Minibinder variants against Burkholderia OrgA

The target was the oxygen-regulated invasion protein OrgA from Burkholderia, possibly a single domain of it. Its site was a mostly helical surface centred on the N-terminal helix.

Target sequence: MNPLALMRVMYGPLGYAHPDHRTIAGVDLARMPADVANQWLIDHHRLDTAIDFDWRDAPRAAPCVDHWARLPRIAYLIGVQRLRAALVERGRYVRLDASSQRFLCMPLAAVPKAACAGMPDDDAIVAAGTACLTAALHDAPRALRQRLPLLFPRAHAARLASGLDGAHDDARAAWSSSLFSFAVNHALLEPAPVS

Starting minibinder, 84 residues: SDDDVRFAISLYRKFKAEGDIKVLRANLKAVLQLPGSFDLSPEIQEISMTSTKEEISEFVDSLTDEEVDEIFEDMERRFEEAHR

The predicted pose of the binder on its target:
């Protein structure tokens, strides 16, 4: 695990928090000095600040911390693969961005399939991907479990927070270290976003 | 990267002002575990480049608070000179 990445996750939430979590009491914290904004986010969300370097009980947390700010995109790519059958069957894959379509077409083994009762829209894709993150982090330190929902829009954040408090066999079944690694590598090779 | 250096310096100043010695030392351990990422004195750079994580932790734990401060302040000076 990159130890500076952990420091950024713990003490720099402004750098990764979704806009839904950065507007507090009518104040957009992104327009404040970063040290003030970071402390305000920590105080408002009651984030634990104790740092623990012993990761023996959370081995899946290290790759998540190393790629923390990219986790929303990584989760989306994971969801694309988990819902591959539904996306192909319903013809929805044509609405994916080009990079996601290329990831969908990768012949990956041992993908934990996700059920999709309805149309596999972006919300279903994110939900399928974040289930994998819940499986990775459900036994992580409380400080990380508190911070993961801050990466996502409010609707997904609430579901993530609930899932991280539970210890369910279904959550563990969603985890695949190889799928996570493929999604990370794919996300890292994507073109940088236009400003 | 420059952003990593600016972040490490900002944490140093914040937790020095708050007196949080444990997080200050954790910050320095993080800096030294990233060899070549920070502009450090030759002696400290050698420790960063050649030491294991455990050796770095023992080294940082052996420092006085004043020595920790001096390493961060030297790092800040070197960064500012490089970006004048």
């Amino acid at each position: 695990m990159n130890p500076l990445a952990l420091m950024r996750v713990m003490y720099g939430p402004l750098g990764y928090a979704h806009p839904d979590h950065r507007t507090i009491a009518g104040v957009d914290l992104a327009r404040m000095p970063a040290d003030v904004a970071n402390q305000w986010l920590i105080d408002h969300h009651r984030l634990d600040t104790a740092i623990d370097f012993d990761w023996r009980d959370a081995p899946r947390a290290a790759p998540c911390v190393d790629h923390w700010a990219r986790l929303p995109r990584i989760a989306y790519l994971i969801g694309v693969q988990r819902l591959r059958a539904a996306l192909v069957e319903r013809g929805r894959y044509v609405r994916l961005d080009a990079s996601s379509q290329r990831f969908l077409c990768m012949p990956l083994a041992a993908v934990p399939k996700a059920a999709c009762a309805g149309m596999p829209d972006d919300d279903a894709i994110v939900a399928a991907g974040t289930a994998c993150l819940t499986a990775a982090l459900h036994d992580a330190p409380r400080a990380l479990r508190q911070r993961l929902p801050l990466l996502f829009p409010r609707a997904h954040a609430a579901r993530l927070a609930s899932g991280l408090d539970g210890a369910h066999d279904d959550a563990r079944a969603a985890w695949s270290s190889s799928l996570f690694s493929f999604a990370v590598n794919h996300a890292l090779l994507e073109p940088a976003p236009v400003s | 990267s420059d952003d990593d250096v600016r972040f490490a310096i900002s944490l140093y100043r914040k937790f020095k002002a708050e007196g949080d010695i444990k997080v200050l030392r954790a910050n320095l351990k993080a800096v030294l575990q990233l060899p070549g990422s920070f502009d450090l004195s030759p002696e400290i750079q050698e420790i960063s480049m050649t030491s294991t994580k455990e050796e770095i932790s023992e080294f940082v734990d052996s420092l006085t608070d004043e020595e920790v401060d001096e390493i961060f302040e030297d790092m800040e000076r070197r960064f500012e000179e490089a970006h004048r």

At the outset, binder helices 1 and 2 and the following loop covered target Pro3, Leu4, Met7, Tyr11, Gly12 and Ile51, with polar contacts to target Arg8 and Gln39. All structures and binding effects described here were computed by a prediction model, and none was measured at the bench. Each round mutated the template, meaning the best design so far, and was compared with it.

1. F7Q replaced Phe7 in binder helix 1, which lay against target Met7, Arg8 and Gly12. The variant scored far below the template and was dropped. It could not be placed reliably on the target, suggesting that a polar amide was a poor substitute for the ring's broad nonpolar face.

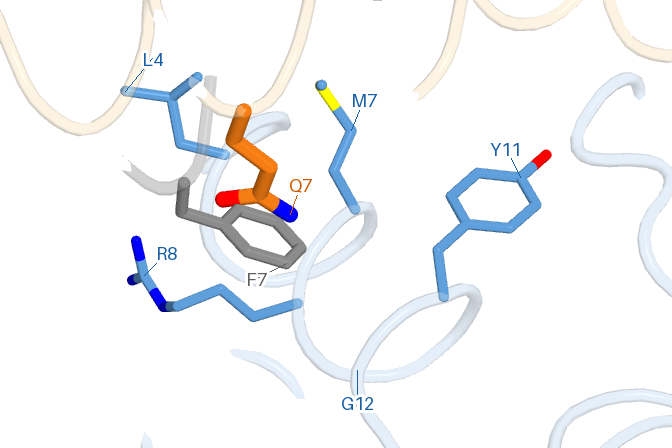
F7Q, with the old side chain in gray, the new one in orange, and target Leu4, Met7, Arg8, Tyr11 and Gly12 in blue. These views use one predicted model apiece and draw its polar contacts as dashes; the discussion ignores those that don't recur across predictions.

2. D4L changed Asp4 in binder helix 1, which touched target Leu4 and formed a salt bridge with target Arg8. The mutation was predicted to diminish binding sharply and was rejected. No dependable binding geometry emerged, possibly because leucine could not supply the charge that paired with the arginine.

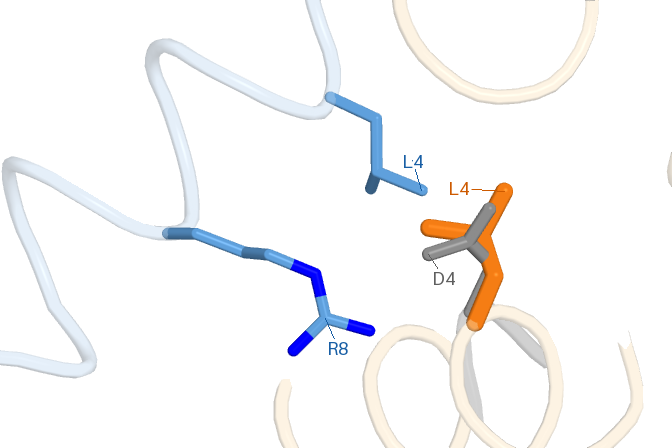
D4L, laid onto the earlier design's pose, with target Leu4 and Arg8.

3. K22F altered Lys22 in binder helix 2, which had no consistent target partner. The variant scored about level with the template, which was retained. The new ring met target Ile51 and Asp52, but this extra contact apparently brought no net benefit.

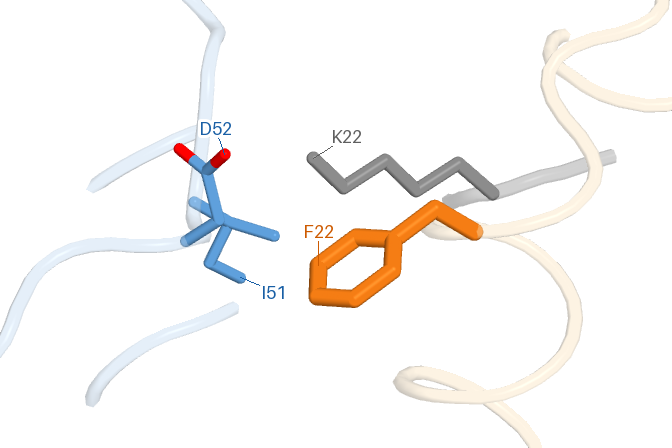
K22F with target Ile51 and Asp52.

4. F15I replaced Phe15 in binder helix 1, which rested on target Tyr11. The variant was inferior by the score and was set aside. Isoleucine made no lasting target contact, probably because its shorter, branched side chain could not reach the tyrosine as the ring had.

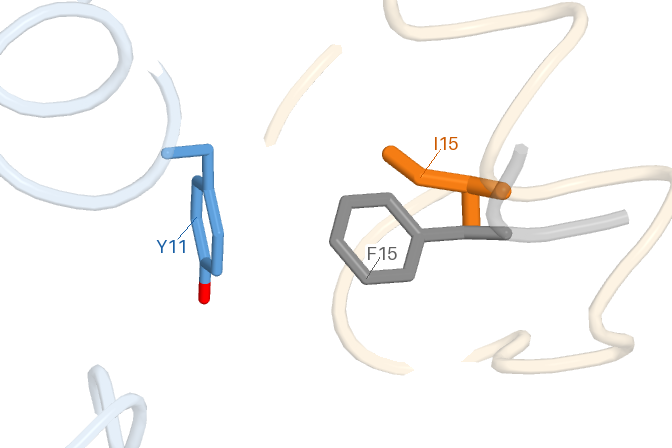
F15I with target Tyr11.

5. D3S changed Asp3 in binder helix 1, linked to target Arg8 by a backbone hydrogen bond. Predicted binding was essentially unchanged, and the template stood. Serine kept that bond and added another to the same arginine, so a small neutral polar residue seemed adequate in this background.

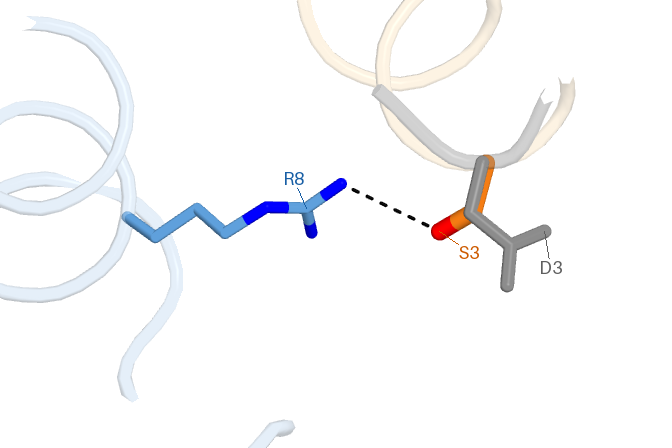
D3S with target Arg8.

6. L34E replaced Leu34, which contacted target Leu4 from the loop after binder helix 2. The mutation was predicted to stabilize the complex and entered the template. Glutamate still touched Leu4 and hydrogen-bonded to target Asn2, while binder Asp3 gained a salt bridge with target Arg8. A side chain with a polar tip may have suited this spot better than a bulky, wholly nonpolar one.

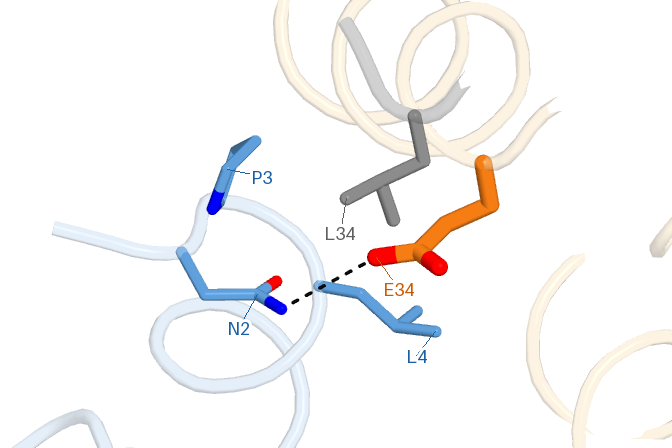
L34E with target Asn2, Pro3 and Leu4.

7. A26I enlarged Ala26 in binder helix 2, which sat against target Ile51. The variant was expected to be a weaker binder and was not kept. Isoleucine reached target Met7 as well as Ile51, so lost contacts did not explain the result. Its branched bulk may have fitted the helix or the interface less comfortably.

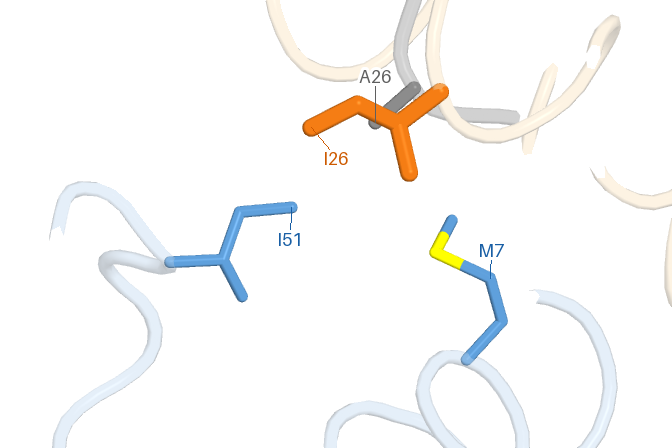
A26I with target Met7 and Ile51.

8. E34A/P35K changed neighbouring binder loop residues: Glu34, which engaged target Asn2 and Leu4, and Pro35, which had no regular partner. The pair scored on a par with the template and was not adopted. Ala34 kept the Leu4 contact without the hydrogen bond, and Lys35 found no partner. Removing leucine may therefore have mattered more in round 6 than bonding to Asn2, although compensation by Lys35 could not be excluded.

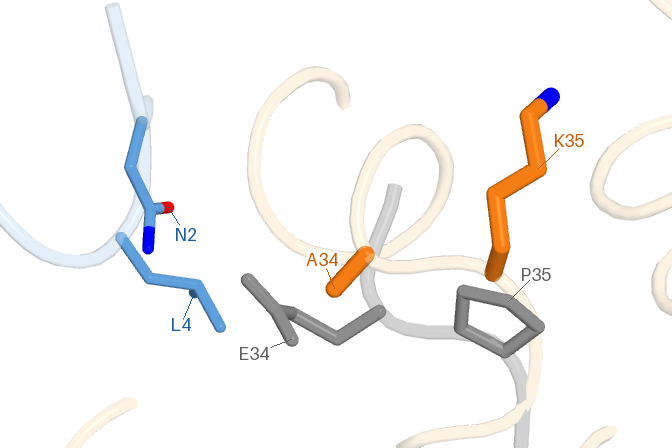
E34A/P35K with target Asn2 and Leu4.

9. S48V altered Ser48 in binder helix 3, which lay outside the interface. The score hardly moved, and serine stayed. Valine also stood clear of the target, the likely reason it made no difference.

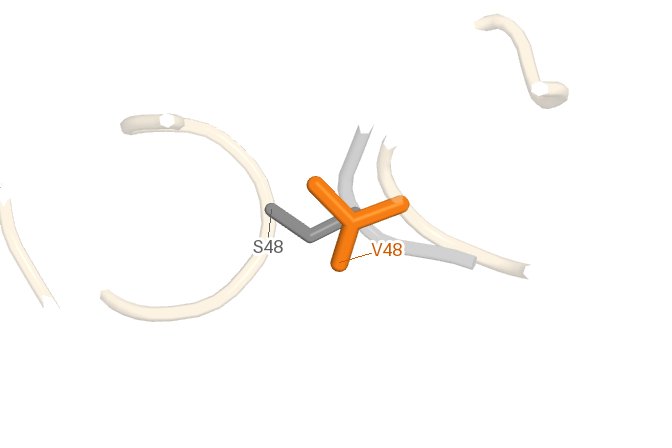
S48V, with no target residue close enough to be drawn.

10. A30H replaced Ala30 in binder helix 2, which rested against target Pro3. The mutation was predicted to destabilize the complex severely and was discarded. The binder's placement became uncertain, plausibly because an imidazole ring could not fit where a methyl group had.

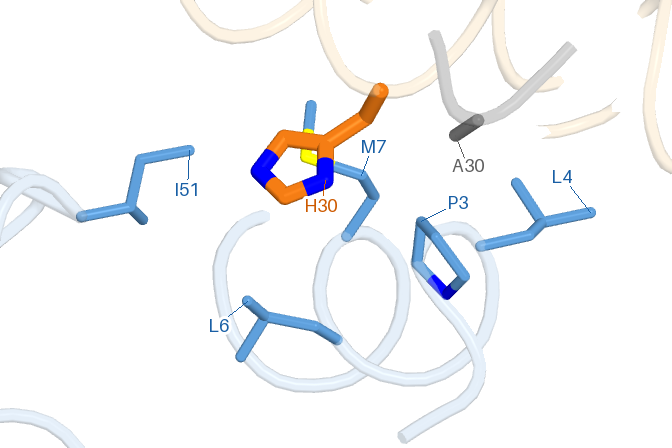
A30H with target Pro3, Leu4, Leu6, Met7 and Ile51.

11. A26D put an acid in place of binder Ala26, next to target Ile51. The variant was far inferior by the score, so alanine remained. Aspartate only grazed target Met7 and Ile51, and the template's salt bridges from binder Asp3 to target Arg8 and binder Lys22 to target Asp52 disappeared. A charge beside nonpolar side chains was probably costly and may have shifted the binder.

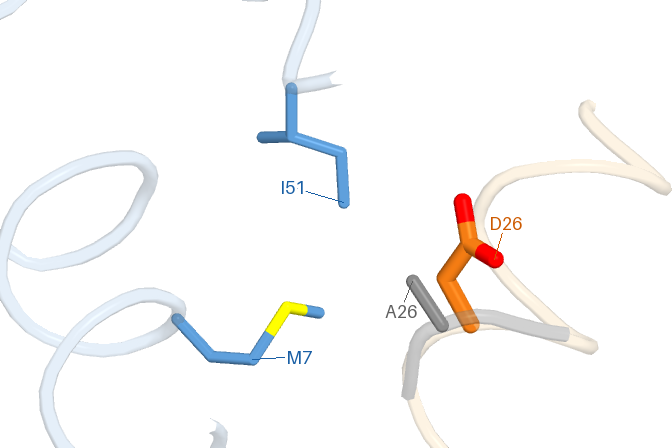
A26D with target Met7 and Ile51.

12. K14Y replaced Lys14 in binder helix 1, which hydrogen-bonded to target Gln39. The variant was expected to be a much weaker binder and was dropped. Tyrosine both bonded to and leaned on Gln39, while binder Asp3 lost its salt bridge with target Arg8. The local contacts did not explain so large a fall, though the rigid ring may have disturbed the helix's seating.

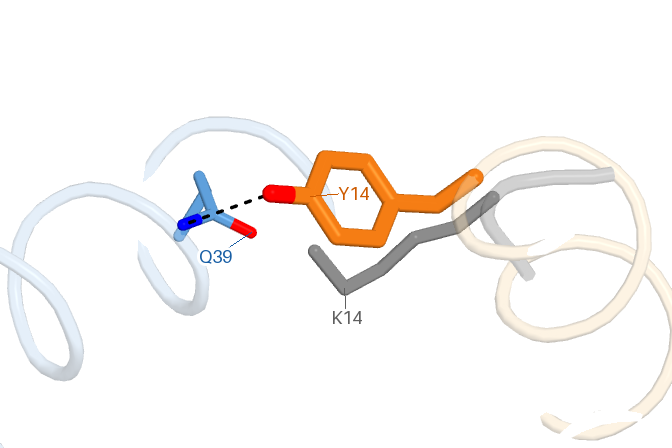
K14Y with target Gln39.

13. Q33A shortened Gln33 in binder helix 2, which touched target Pro3. The variant scored above the template and succeeded it. Alanine kept the same contact and added none, leaving the cause unclear. A helix-favoring methyl group may have covered the proline at less cost than a flexible polar chain.

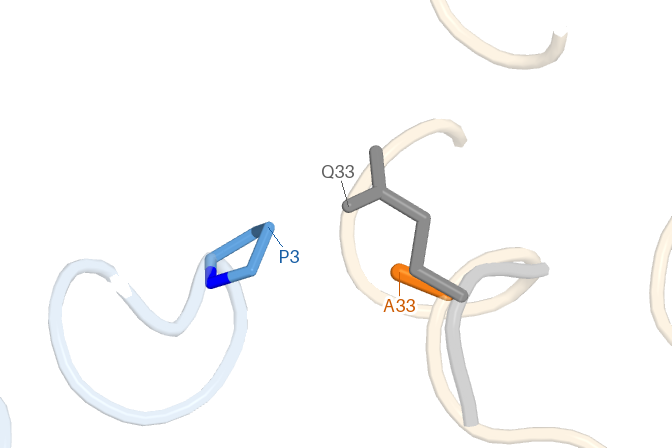
Q33A with target Pro3.

14. A30M lengthened binder Ala30, which by then touched target Pro3 and Leu4. The mutation was predicted to diminish binding greatly and was rejected. Methionine additionally reached target Met7, and binder Lys29 met target Phe53, but binder Phe7 lost target Gly12 and binder Glu34 lost target Leu4. As with histidine, extra bulk here seemed to prevent a close fit.

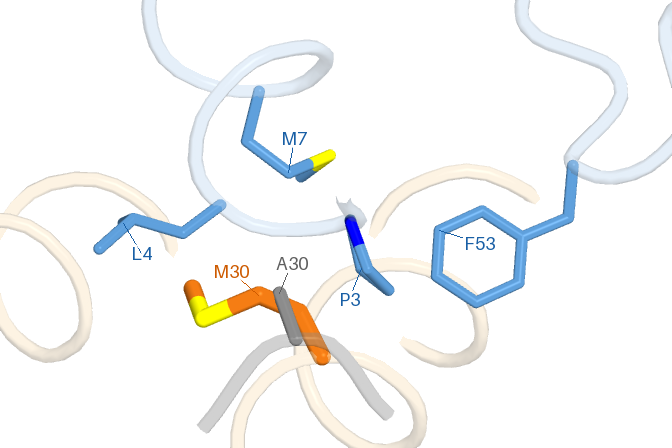
A30M with target Pro3, Leu4, Met7 and Phe53.

15. V23T/K53F changed Val23 in binder helix 2, which touched target Tyr11 and Ile51, and Lys53 in binder helix 4, which touched target Pro3 and hydrogen-bonded to the backbone of target Met1. The pair was predicted to boost binding and was carried forward. Thr23 retained only Tyr11, while the new binder Phe53 nestled against target Pro3, Phe53 and Arg56. Binder Ala26 and Lys29 also met target Phe53, and binder Glu54 formed a salt bridge with target Arg56. Contacts from binder Leu11 to target Met7 and binder Ala30 to target Leu4 were lost. The broader packing around the aromatic rings plausibly outweighed these losses, but neither mutation was tested alone, so neither could be credited separately.

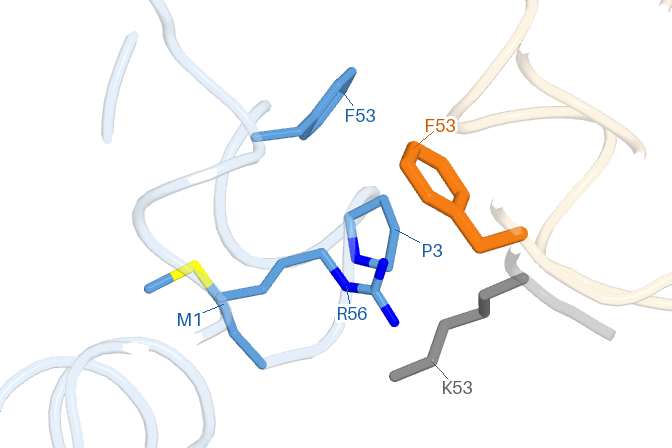
K53F with target Met1, Pro3, Phe53 and Arg56.

16. K29V replaced Lys29 in binder helix 2, which lay against target Phe53. Predicted stability was about the same, and lysine was retained. Valine touched the same ring, suggesting that this contact depended on aliphatic carbons more than on charge.

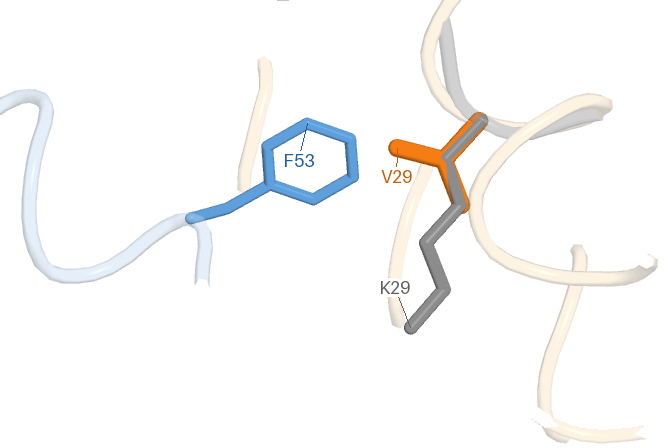
K29V with target Phe53.

17. D4E added a methylene group to binder Asp4, the partner of target Leu4 and Arg8. The variant scored below the template and was not kept. Glutamate preserved the salt bridge but left Leu4, which binder Ala30 touched again, and binder Asp3 lost its own bridge to Arg8. Together with D4L, this suggested that both charge and length mattered.

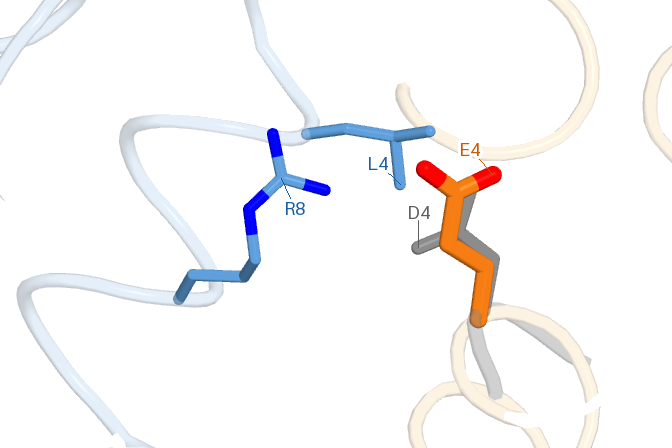
D4E with target Leu4 and Arg8.

The best design was the template from round 15, carrying V23T/Q33A/L34E/K53F. It was far superior to the starting design by the score, and its interface was predicted with confidence.

Final sequence: SDDDVRFAISLYRKFKAEGDIKTLRANLKAVLAEPGSFDLSPEIQEISMTSTFEEISEFVDSLTDEEVDEIFEDMERRFEEAHR

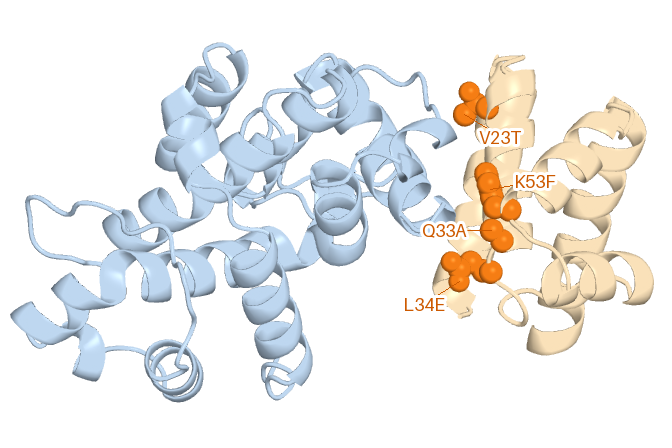
The whole final complex, with the target in pale blue, the binder in pale orange and the side chains that differ from the start as orange spheres.

On binder helix 1, the predictions favored aromatic rings at positions 7 and 15 to cover the target surface from Met7 to Gly12, with Leu11 also resting on target Tyr11. They preferred a short acid at position 4 for target Arg8, and lysine over tyrosine at position 14 for target Gln39. Along binder helix 2 they favored alanine at positions 26, 30 and 33, followed by glutamate over leucine at loop position 34. Threonine at binder position 23 and phenylalanine at 53 were favored as a pair, with the ring facing target Pro3, Phe53 and Arg56.

Binder positions 3, 22, 29 and 48 tolerated the mutations tried without gaining from them. The predictions argued against removing the helix 1 rings at 7 and 15, neutralizing or lengthening Asp4, adding bulk at 26 or 30, and placing an acid at 26. Touching more target residues did not by itself improve predicted binding.